The starting design is a 77-residue minibinder that sits against an HTH LytTR-type domain-containing protein from Lactobacillales, using a helix and the edge of a β-sheet.

The target sequence is: MKVTLKYDKRLARDEIGLTAREKNMAVNRIADFAIKEVFRLVAQKDGEQVLVELADVQQIYATNKKVYCFANKQEYLLKERLYQLLERLPNSFVQISRSEIIQLRYVERFIFTRNGIIEIIFKDGQKTSVSRRYFQKIKGALYHA

The starting binder is: EEFEIAKEEEISEDKKFFIVRVPYDGGEKRFTLEIIMEVMDILDENPQYDKATLDIERDEDGNLEARVRFEPAEEEE

Predicted structure:
């Protein structure tokens, strides 16, 4: 397999594009490695700086003027504000309130009720919710992003 | 890359569900949002349904599979 490196200023600052003729095992391995290297969060745990792989993040949330992520069954403190993260998070992340972002790969079930609430159940059994009204409000932005 | 939708529909007298499949390529957000919006539209247009459940799974190849089930109102109908 031959590799050629091409730089394109139309890509976002933290974005890498991979182009291949077709899917195969080697291409998939390269893509997986690139995802792991490019998508990391700088976080803190017990006062020490750590790197959290974005693929491991289930939720990101703001509380008490701080921003956290939940990953690998643990909570980590983040340095970025929620709106800064939204500008660079991949398409697997969805904001569900002013203070919470979830990663879709960890969602098992959505439950829609007449009360206007969509209940979200994660694969580990944890729950959160979003109003139908809030979801309708953000859908236009998501289609244009 | 656009996702491919393959839809299988099974209808009972008072329930609807379908299966939608999308190849894994980073389109998960758009696919999920489109199904959510369709589910909400169906609920708005069909007052006989009180609840809908959307289950999301991945097959062995990493493709997304969604199952949607609509349930009637039990106490008012």
């Amino acid at each position: 397999m031959k590799v050629t490196l091409k730089y394109d200023k139309r890509l976002a600052r933290d974005e890498i594009g991979l182009t291949a003729r077709e899917k195969n095992m080697a291409v998939n391995r390269i893509a997986d490695f690139a995802i792991k290297e490019v998508f990391r969060l700088v976080a803190q745990k017990d006062g020490e700086q750590v790197l959290v792989e974005l693929a491991d993040v289930q939720q990101i949330y703001a509380t008490n003027k701080k921003v956290y992520c939940f990953a690998n069954k643990q909570e980590y403190l983040l340095k970025e504000r929620l709106y800064q993260l939204l500008e660079r998070l991949p398409n697997s992340f969805v904001q569900i309130s002013r203070s919470e972002i979830i990663q879709l790969r960890y969602v098992e079930r959505f439950i829609f009720t007449r009360n206007g609430i969509i209940e979200i159940i994660f694969k580990d059994g944890q729950k959160t919710s979003v109003s139908r009204r809030y979801f309708q409000k953000i859908k236009g932005a998501l289609y244009h992003a | 890359e656009e996702f491919e939708i393959a839809k299988e529909e099974e209808i009972s007298e008072d329930k609807k569900f379908f299966i939608v499949r999308v190849p894994y390529d980073g389109g998960e957000k758009r696919f999920t949002l489109e199904i959510i919006m369709e589910v909400m539209d169906i609920l708005d247009e069909n007052p006989q349904y009180d609840k809908a459940t959307l289950d999301i799974e991945r097959d062995e190849d990493g493709n997304l599979e969604a199952r949607v089930r609509f349930e009637p109102a039990e106490e008012e109908e």

The binder's first helix lays L33, I36, M37, V39 and M40 across a largely hydrophobic target surface that includes F110, F112, F135, L142 and Y143. Its third strand pairs with a target strand, the backbones of A52, L54 and I56 hydrogen-bonding to target F112, F110 and E108. Binder D44 and D55 add salt bridges to target R132 and R109. Residues numbered above 77 are always the target's, and lower numbers are the binder's unless marked otherwise.

All structures and binding effects here are computed, not measured. Each variant is built on the working design, the best one so far.

The first variant combines K29->R and M37->L in the helix. K29 rests against target N91 and V94, and M37 against F135, K139 and Y143. Upon these substitutions, the complex is predicted to form more readily, and both are kept. R29 hydrogen-bonds to N91 and to the backbone of L89, P90 and F93, while L37 retains methionine's partners. Binder R30 also picks up target L142. Arginine's reach or leucine's lower flexibility could help, but their effects cannot be separated.

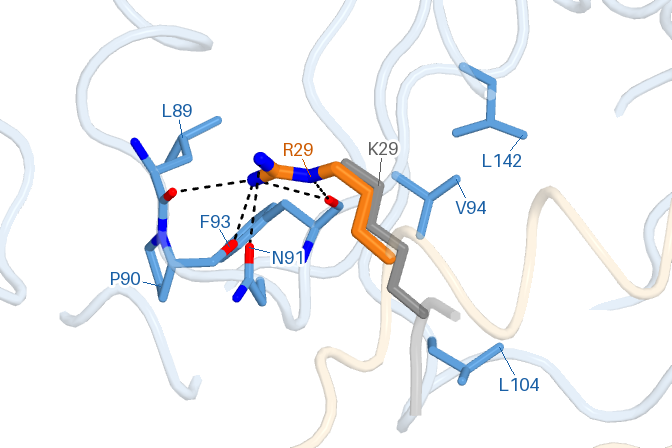
K29->R with target L89, P90, N91, F93 and V94, showing the old side chain in gray, the new one in orange and target residues in blue. Only one of the repeated predictions is pictured each time, with dashes for its possible hydrogen bonds; the discussion ignores those that don't recur across predictions.

Next come I36->Y and R69->Y. Helix residue I36 sits among target F110, F112 and F135, while R69, on the fourth strand, lies near the like-charged R109. For this variant, the predicted strength of binding shrinks sharply, and it is set aside. Y36 reaches I118 but loses F110, Y69 finds no lasting partner, and binder E28 loses its packing. A bulky, hydroxyl-bearing ring probably fits the phenylalanine cluster poorly, outweighing any relief of charge repulsion.

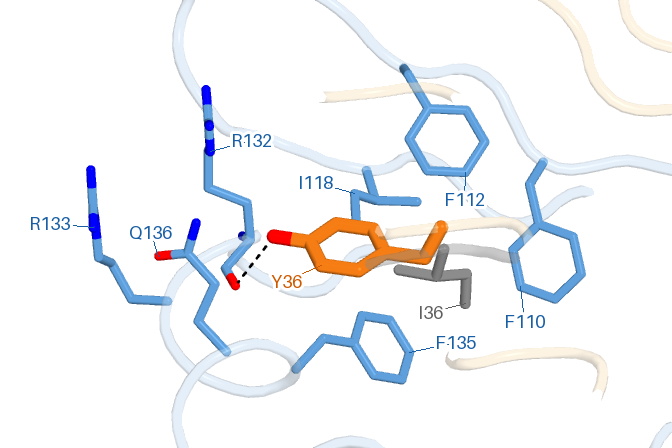
I36->Y with target F110, F112, I118 and F135.

V22->Q and G27->S change loop residues with little or no target contact. They come with M40->L and L43->M in the helix, where M40 touches target F112, R132, F135 and Q136, and L43 touches F112 and R114. The predicted call is enhanced binding, so all four enter the working design. L40 keeps F112 and R132 and gains I118. M43 leaves F112 but retains its backbone hydrogen bond to R114, and the loop residues remain peripheral. A better fit at position 40 is plausible, though nothing isolates it.

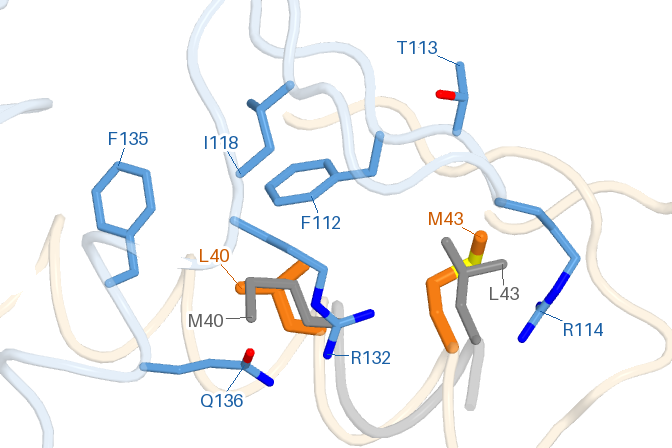
M40->L and L43->M with target F112, R114, I118 and R132.

R29->Q replaces the arginine bonded to the target backbone at L89, P90 and F93, and P47->Y replaces a loop proline that grazes R114. Modelled binding persists essentially unchanged, and the working design stays. Q29 loses the bonds to L89 and P90 but holds N91, F93 and V94, while Y47 remains marginal. Arginine's extra hydrogen bonds seem to be worth little, perhaps because water satisfies those groups nearly as well.

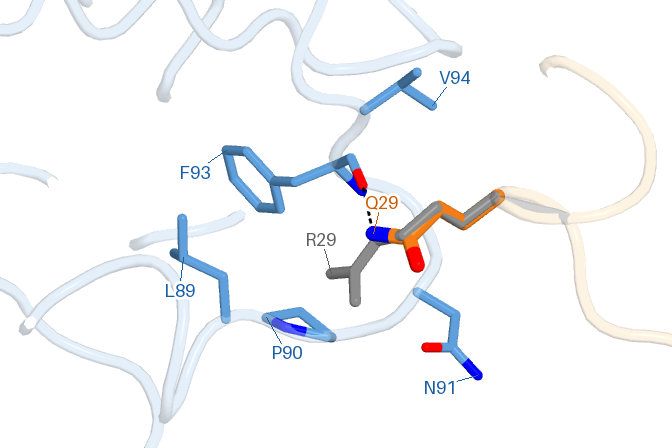
R29->Q with target L89, P90, N91, F93 and V94.

Another variant carries R30->I, L40->E, D50->T and K51->E. In the helix, R30 contacts target L142, and L40 lies against F112, I118 and R132. In the strand, D50 pairs with the backbone of R114 and K51 leans on I111. Put simply, this binder is expected to stick less tightly, and it is dropped. E40 gains a salt bridge to R132 and a hydrogen bond to Q136 but loses I118. I30 and T50 lack their predecessors' hydrogen bonds, while E51 keeps I111. The new salt bridge may not repay the cost of stripping water from a carboxylate beside F112.

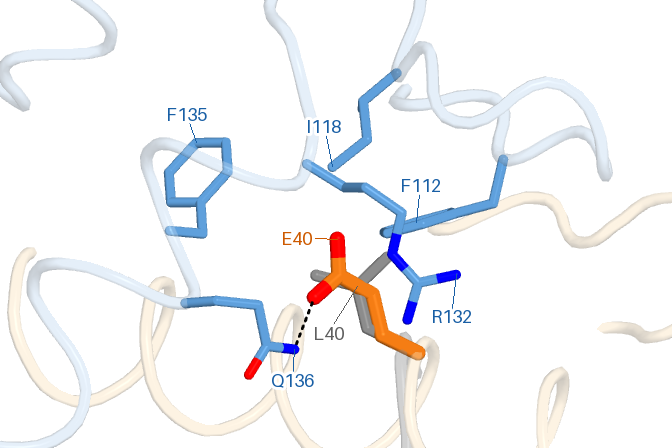
L40->E with target F112, I118, R132 and Q136.

V39->Q alters a helix residue resting on target F112, and N46->E a loop residue that brushes R114. Upon these substitutions, the complex is predicted to form far less readily, and neither is kept. No reliable bound arrangement emerges, so there are no new contacts to read. A polar amide replacing valine against the aromatic ring is the likelier cause.

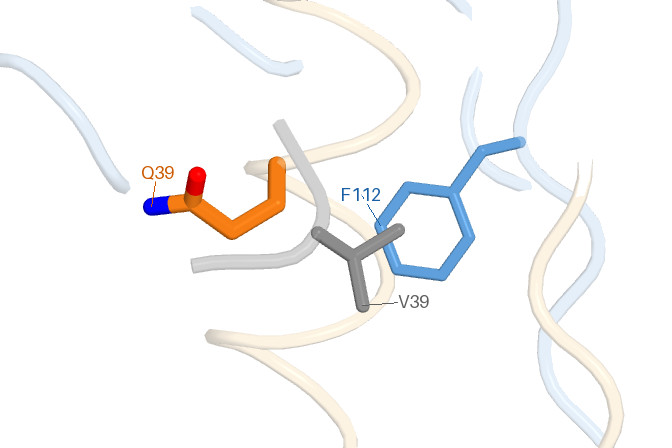
V39->Q laid onto the earlier design's pose, with target F112.

Now take L37->R, Y49->L, L54->R and D55->M together. L37 touches target F135, K139 and Y143, and the backbone of loop residue Y49 bonds to R114. L54 covers F110 and F112, and D55 pairs with R109. The computed strength of binding shrinks greatly, and the working design stands. R37 hardly engages the target, R54 loses F112, and M55 cannot make the salt bridge, although the backbone bonds at 49 and 54 survive. Charging hydrophobic positions on a surface bordered by target R109 and K139 probably accounts for much of the loss.

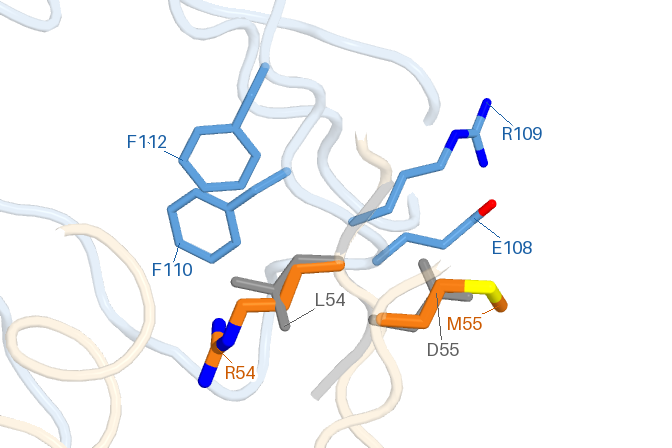
L54->R and D55->M with target E108, R109, F110 and F112.

L33->F enlarges a helix residue surrounded by target V94, F135, I138 and L142, while L54->V shortens the strand residue over F110 and F112. The prediction is no appreciable effect on binding, and neither is adopted. F33 keeps only V94 and F135, and binder E34 and L37 lose Y143. V54 preserves leucine's contacts, and I56 engages E108 and F110. Both sites appear to tolerate a hydrophobic exchange, though gains and losses may be cancelling.

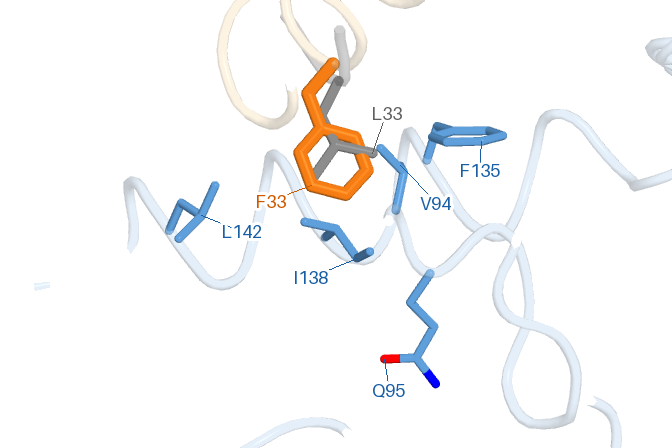
L33->F with target V94, F135, I138 and L142.

The next substitutions are Y24->W, T32->W and A52->I. Loop residue Y24 touches target K23, helix residue T32 touches V94 and L104, and A52 meets F112 through both backbone and side chain. Predicted binding deteriorates markedly, so the variant is discarded. W24 keeps target K23, but W32 loses V94. I52 holds its backbone bond without packing against F112, and nearby D50 loses its bond to R114. Extra bulk may disturb the close approach of the strand, the helix or both.

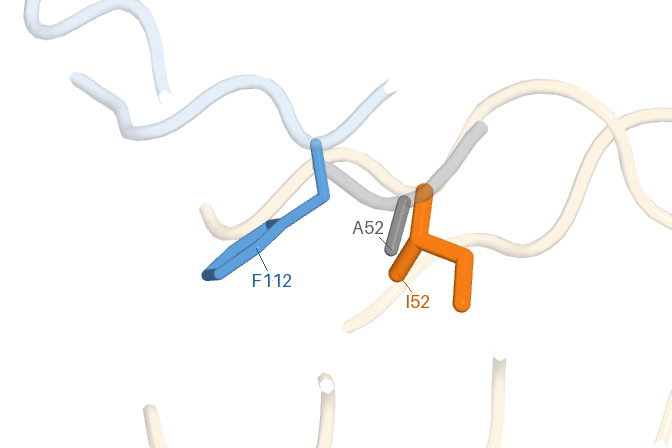
A52->I with target F112.

D44->E lengthens the helix residue salt-bridged to target R132, and D50->N neutralizes the strand residue paired with R114. Put simply, the binder is expected to stick about as before, and the working design is unchanged. E44 gives up the salt bridge and only skims R114, N50 keeps the backbone bond, and L40 gains F135. The bridge to R132 therefore looks dispensable here.

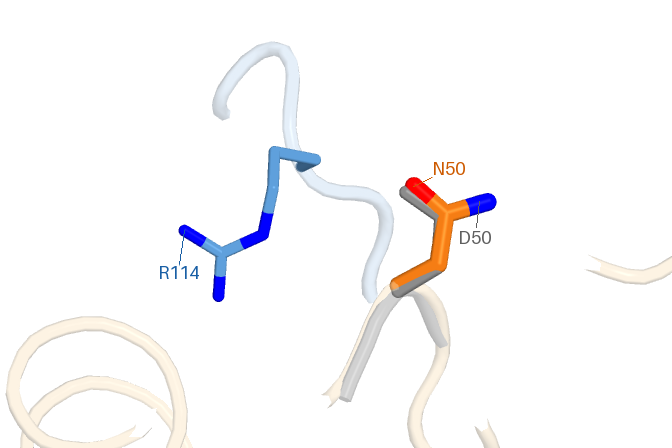
D50->N with target R114.

S27->Q, R29->A and E34->L lie around the beginning and middle of the helix. S27 grazes target N91, R29 bonds to the backbone around it, and E34 rests on L142 and Y143. Upon these substitutions, the modelled complex forms about as readily, and none is carried forward. A29 loses arginine's side-chain hydrogen bonds but retains the backbone bond to N91 and contact with N91 and V94. Q27 stays marginal, and L34 keeps glutamate's partners. This again suggests that a long side chain at 29 is optional.

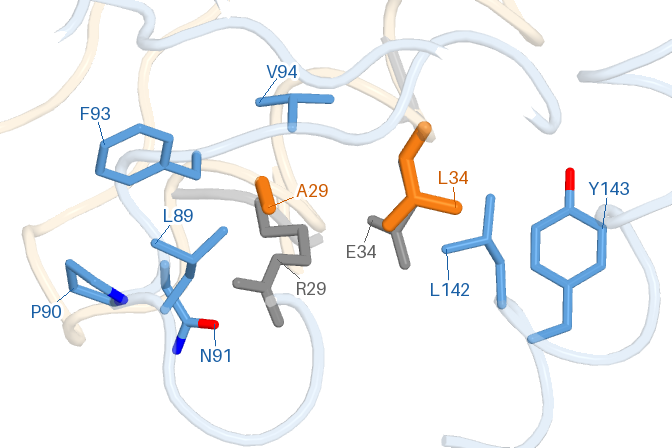
R29->A and E34->L with target N91, V94, L142 and Y143.

L40->E returns, this time with A52->K. Both original residues lie against target F112, and L40 also meets I118 and R132. For this variant, the predicted strength of binding shrinks drastically, and it is rejected. The binder cannot be placed on the target with confidence. Charges on either side of F112 probably spoil its hydrophobic surroundings, consistent with the earlier E40 variant.

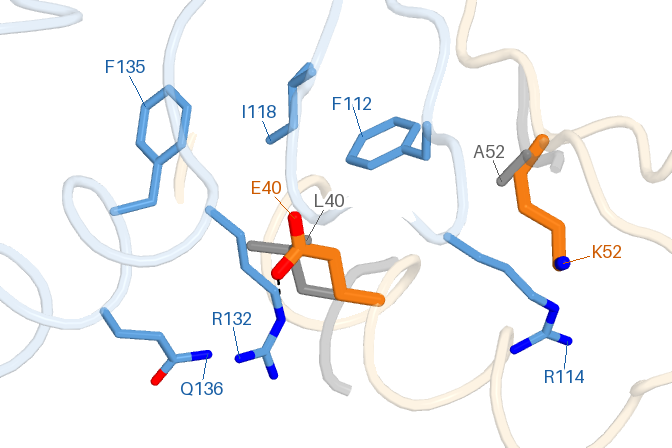
L40->E and A52->K with target F112, I118 and R132.

R30->V, L37->Y, V39->E and K51->R come as a set. R30 contacts target L142, L37 contacts F135, K139 and Y143, V39 meets F112, and K51 meets I111. The predicted call is strongly reduced binding, leaving the working design in place. Y37 actually adds Q136 and a hydrogen bond to the F135 backbone, and E39 and R51 keep their partners. V30 loses L142, however, and R29 loses L89 and P90. The contacts alone hardly explain so large a drop, but burying the charge of E39 against F112 could.

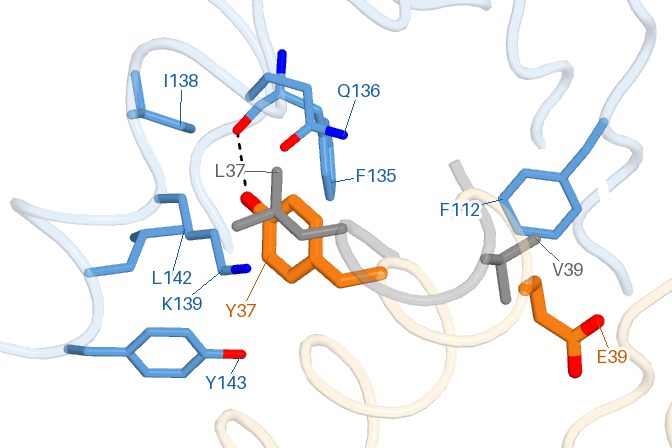
L37->Y and V39->E with target F112, F135, Q136, K139 and Y143.

Consider next E28->D, V39->P, A52->E and E60->N. Helix residue E28 touches target S92, V39 and A52 both touch F112, and loop residue E60 brushes target M25. Computed binding deteriorates severely, and the substitutions are dropped. There is no trustworthy complex to inspect. Proline probably disrupts the helix, while glutamate at 52 would again put a charge beside F112.

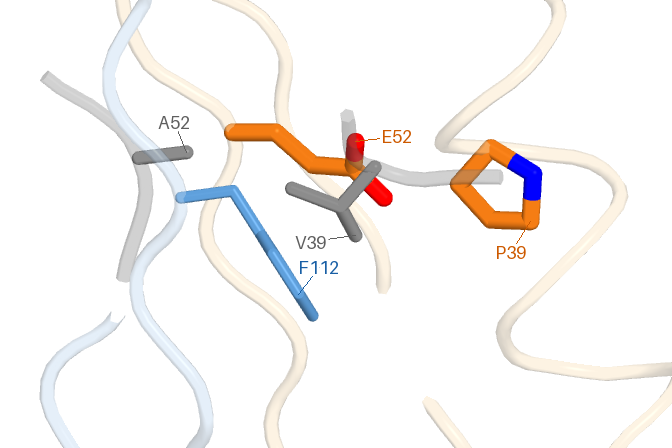
A52->E and V39->P with target F112.

Another variant combines L37->F, L54->M and E65->I. L37 sits against target F135, K139 and Y143, L54 against F110 and F112, and E65, on the fourth strand, has no regular partner. Put simply, this binder is predicted to stick more tightly, and it becomes the working design. F37 keeps F135 and K139 and trades Y143 for I138 and L142. M54 holds F110 but loses F112, T32 and I56 gain F110, and I56 pairs with E108. I65 stays out of the interface. The phenyl ring may fill the hydrophobic surface along the target helix better, though repacking around F110 could also contribute.

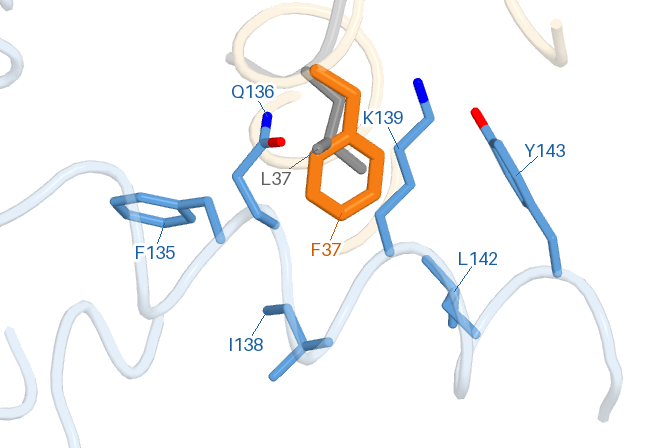
L37->F with target F135, I138, K139, L142 and Y143.

On that background come Q22->R, F37->Q and D55->E. Q22 now hydrogen-bonds to target K23, F37 covers F135, I138, K139 and L142, and D55 pairs with R109. Upon these substitutions, the complex is predicted to form less readily, and they are not kept. R22 loses its partner, and Q37 bonds to the F135 backbone but gives up I138 and L142. E55 keeps the salt bridge while approaching the like-charged E108, and I56 loses its hold on the target strand. Reduced hydrophobic coverage and charge repulsion may both play a part.

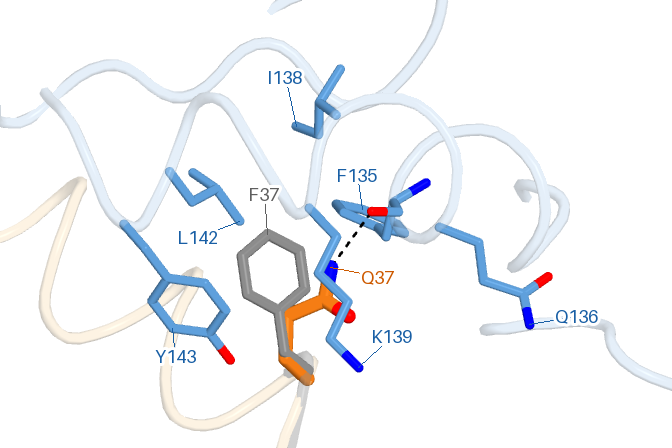
F37->Q with target F135, I138, K139 and L142.

The best design overall thus carries V22->Q, G27->S, K29->R, M37->F (by way of leucine), M40->L, L43->M, L54->M and E65->I. It is predicted to bind far better than the starting design, with a confidently modelled interface.

Its sequence is: EEFEIAKEEEISEDKKFFIVRQPYDGSERRFTLEIIFEVLDIMDENPQYDKATMDIERDEDGNLIARVRFEPAEEEE

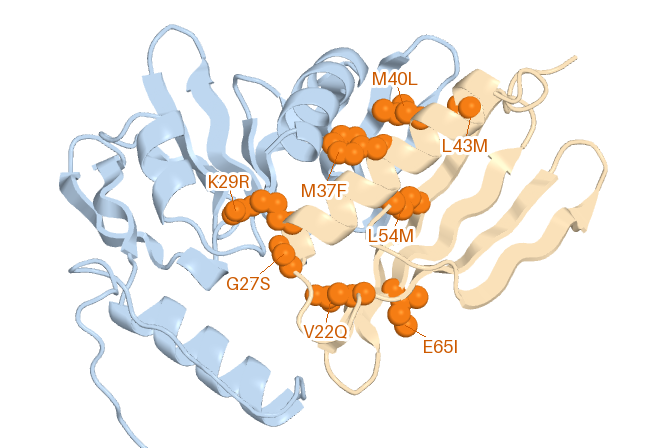
The whole final complex, with the target in pale blue, the binder in pale orange and side chains that differ from the start as orange spheres.

For this target, the predictions favor a hydrophobic helix face over F110, F112 and F135, beside a strand whose backbone pairs with the target from E108 to R114. On the binder, that means aliphatic residues at 36, 39 and 40, a small alanine at 52, and nonpolar side chains at 33 and 54, where there is some latitude in size. Position 37 does best as phenylalanine, reaching target I138 and L142. Aspartate at 55 suits target R109, while the side chains at 29, 44 and 50 appear more forgiving. Because substitutions always came in groups, these preferences are inferences. The predictions argue against extra bulk at 32, 36 or 52, proline within the helix, and arginine or glutamine at 37. Above all, they disfavor polar or charged side chains around target F112, even where these offer a new hydrogen bond or salt bridge.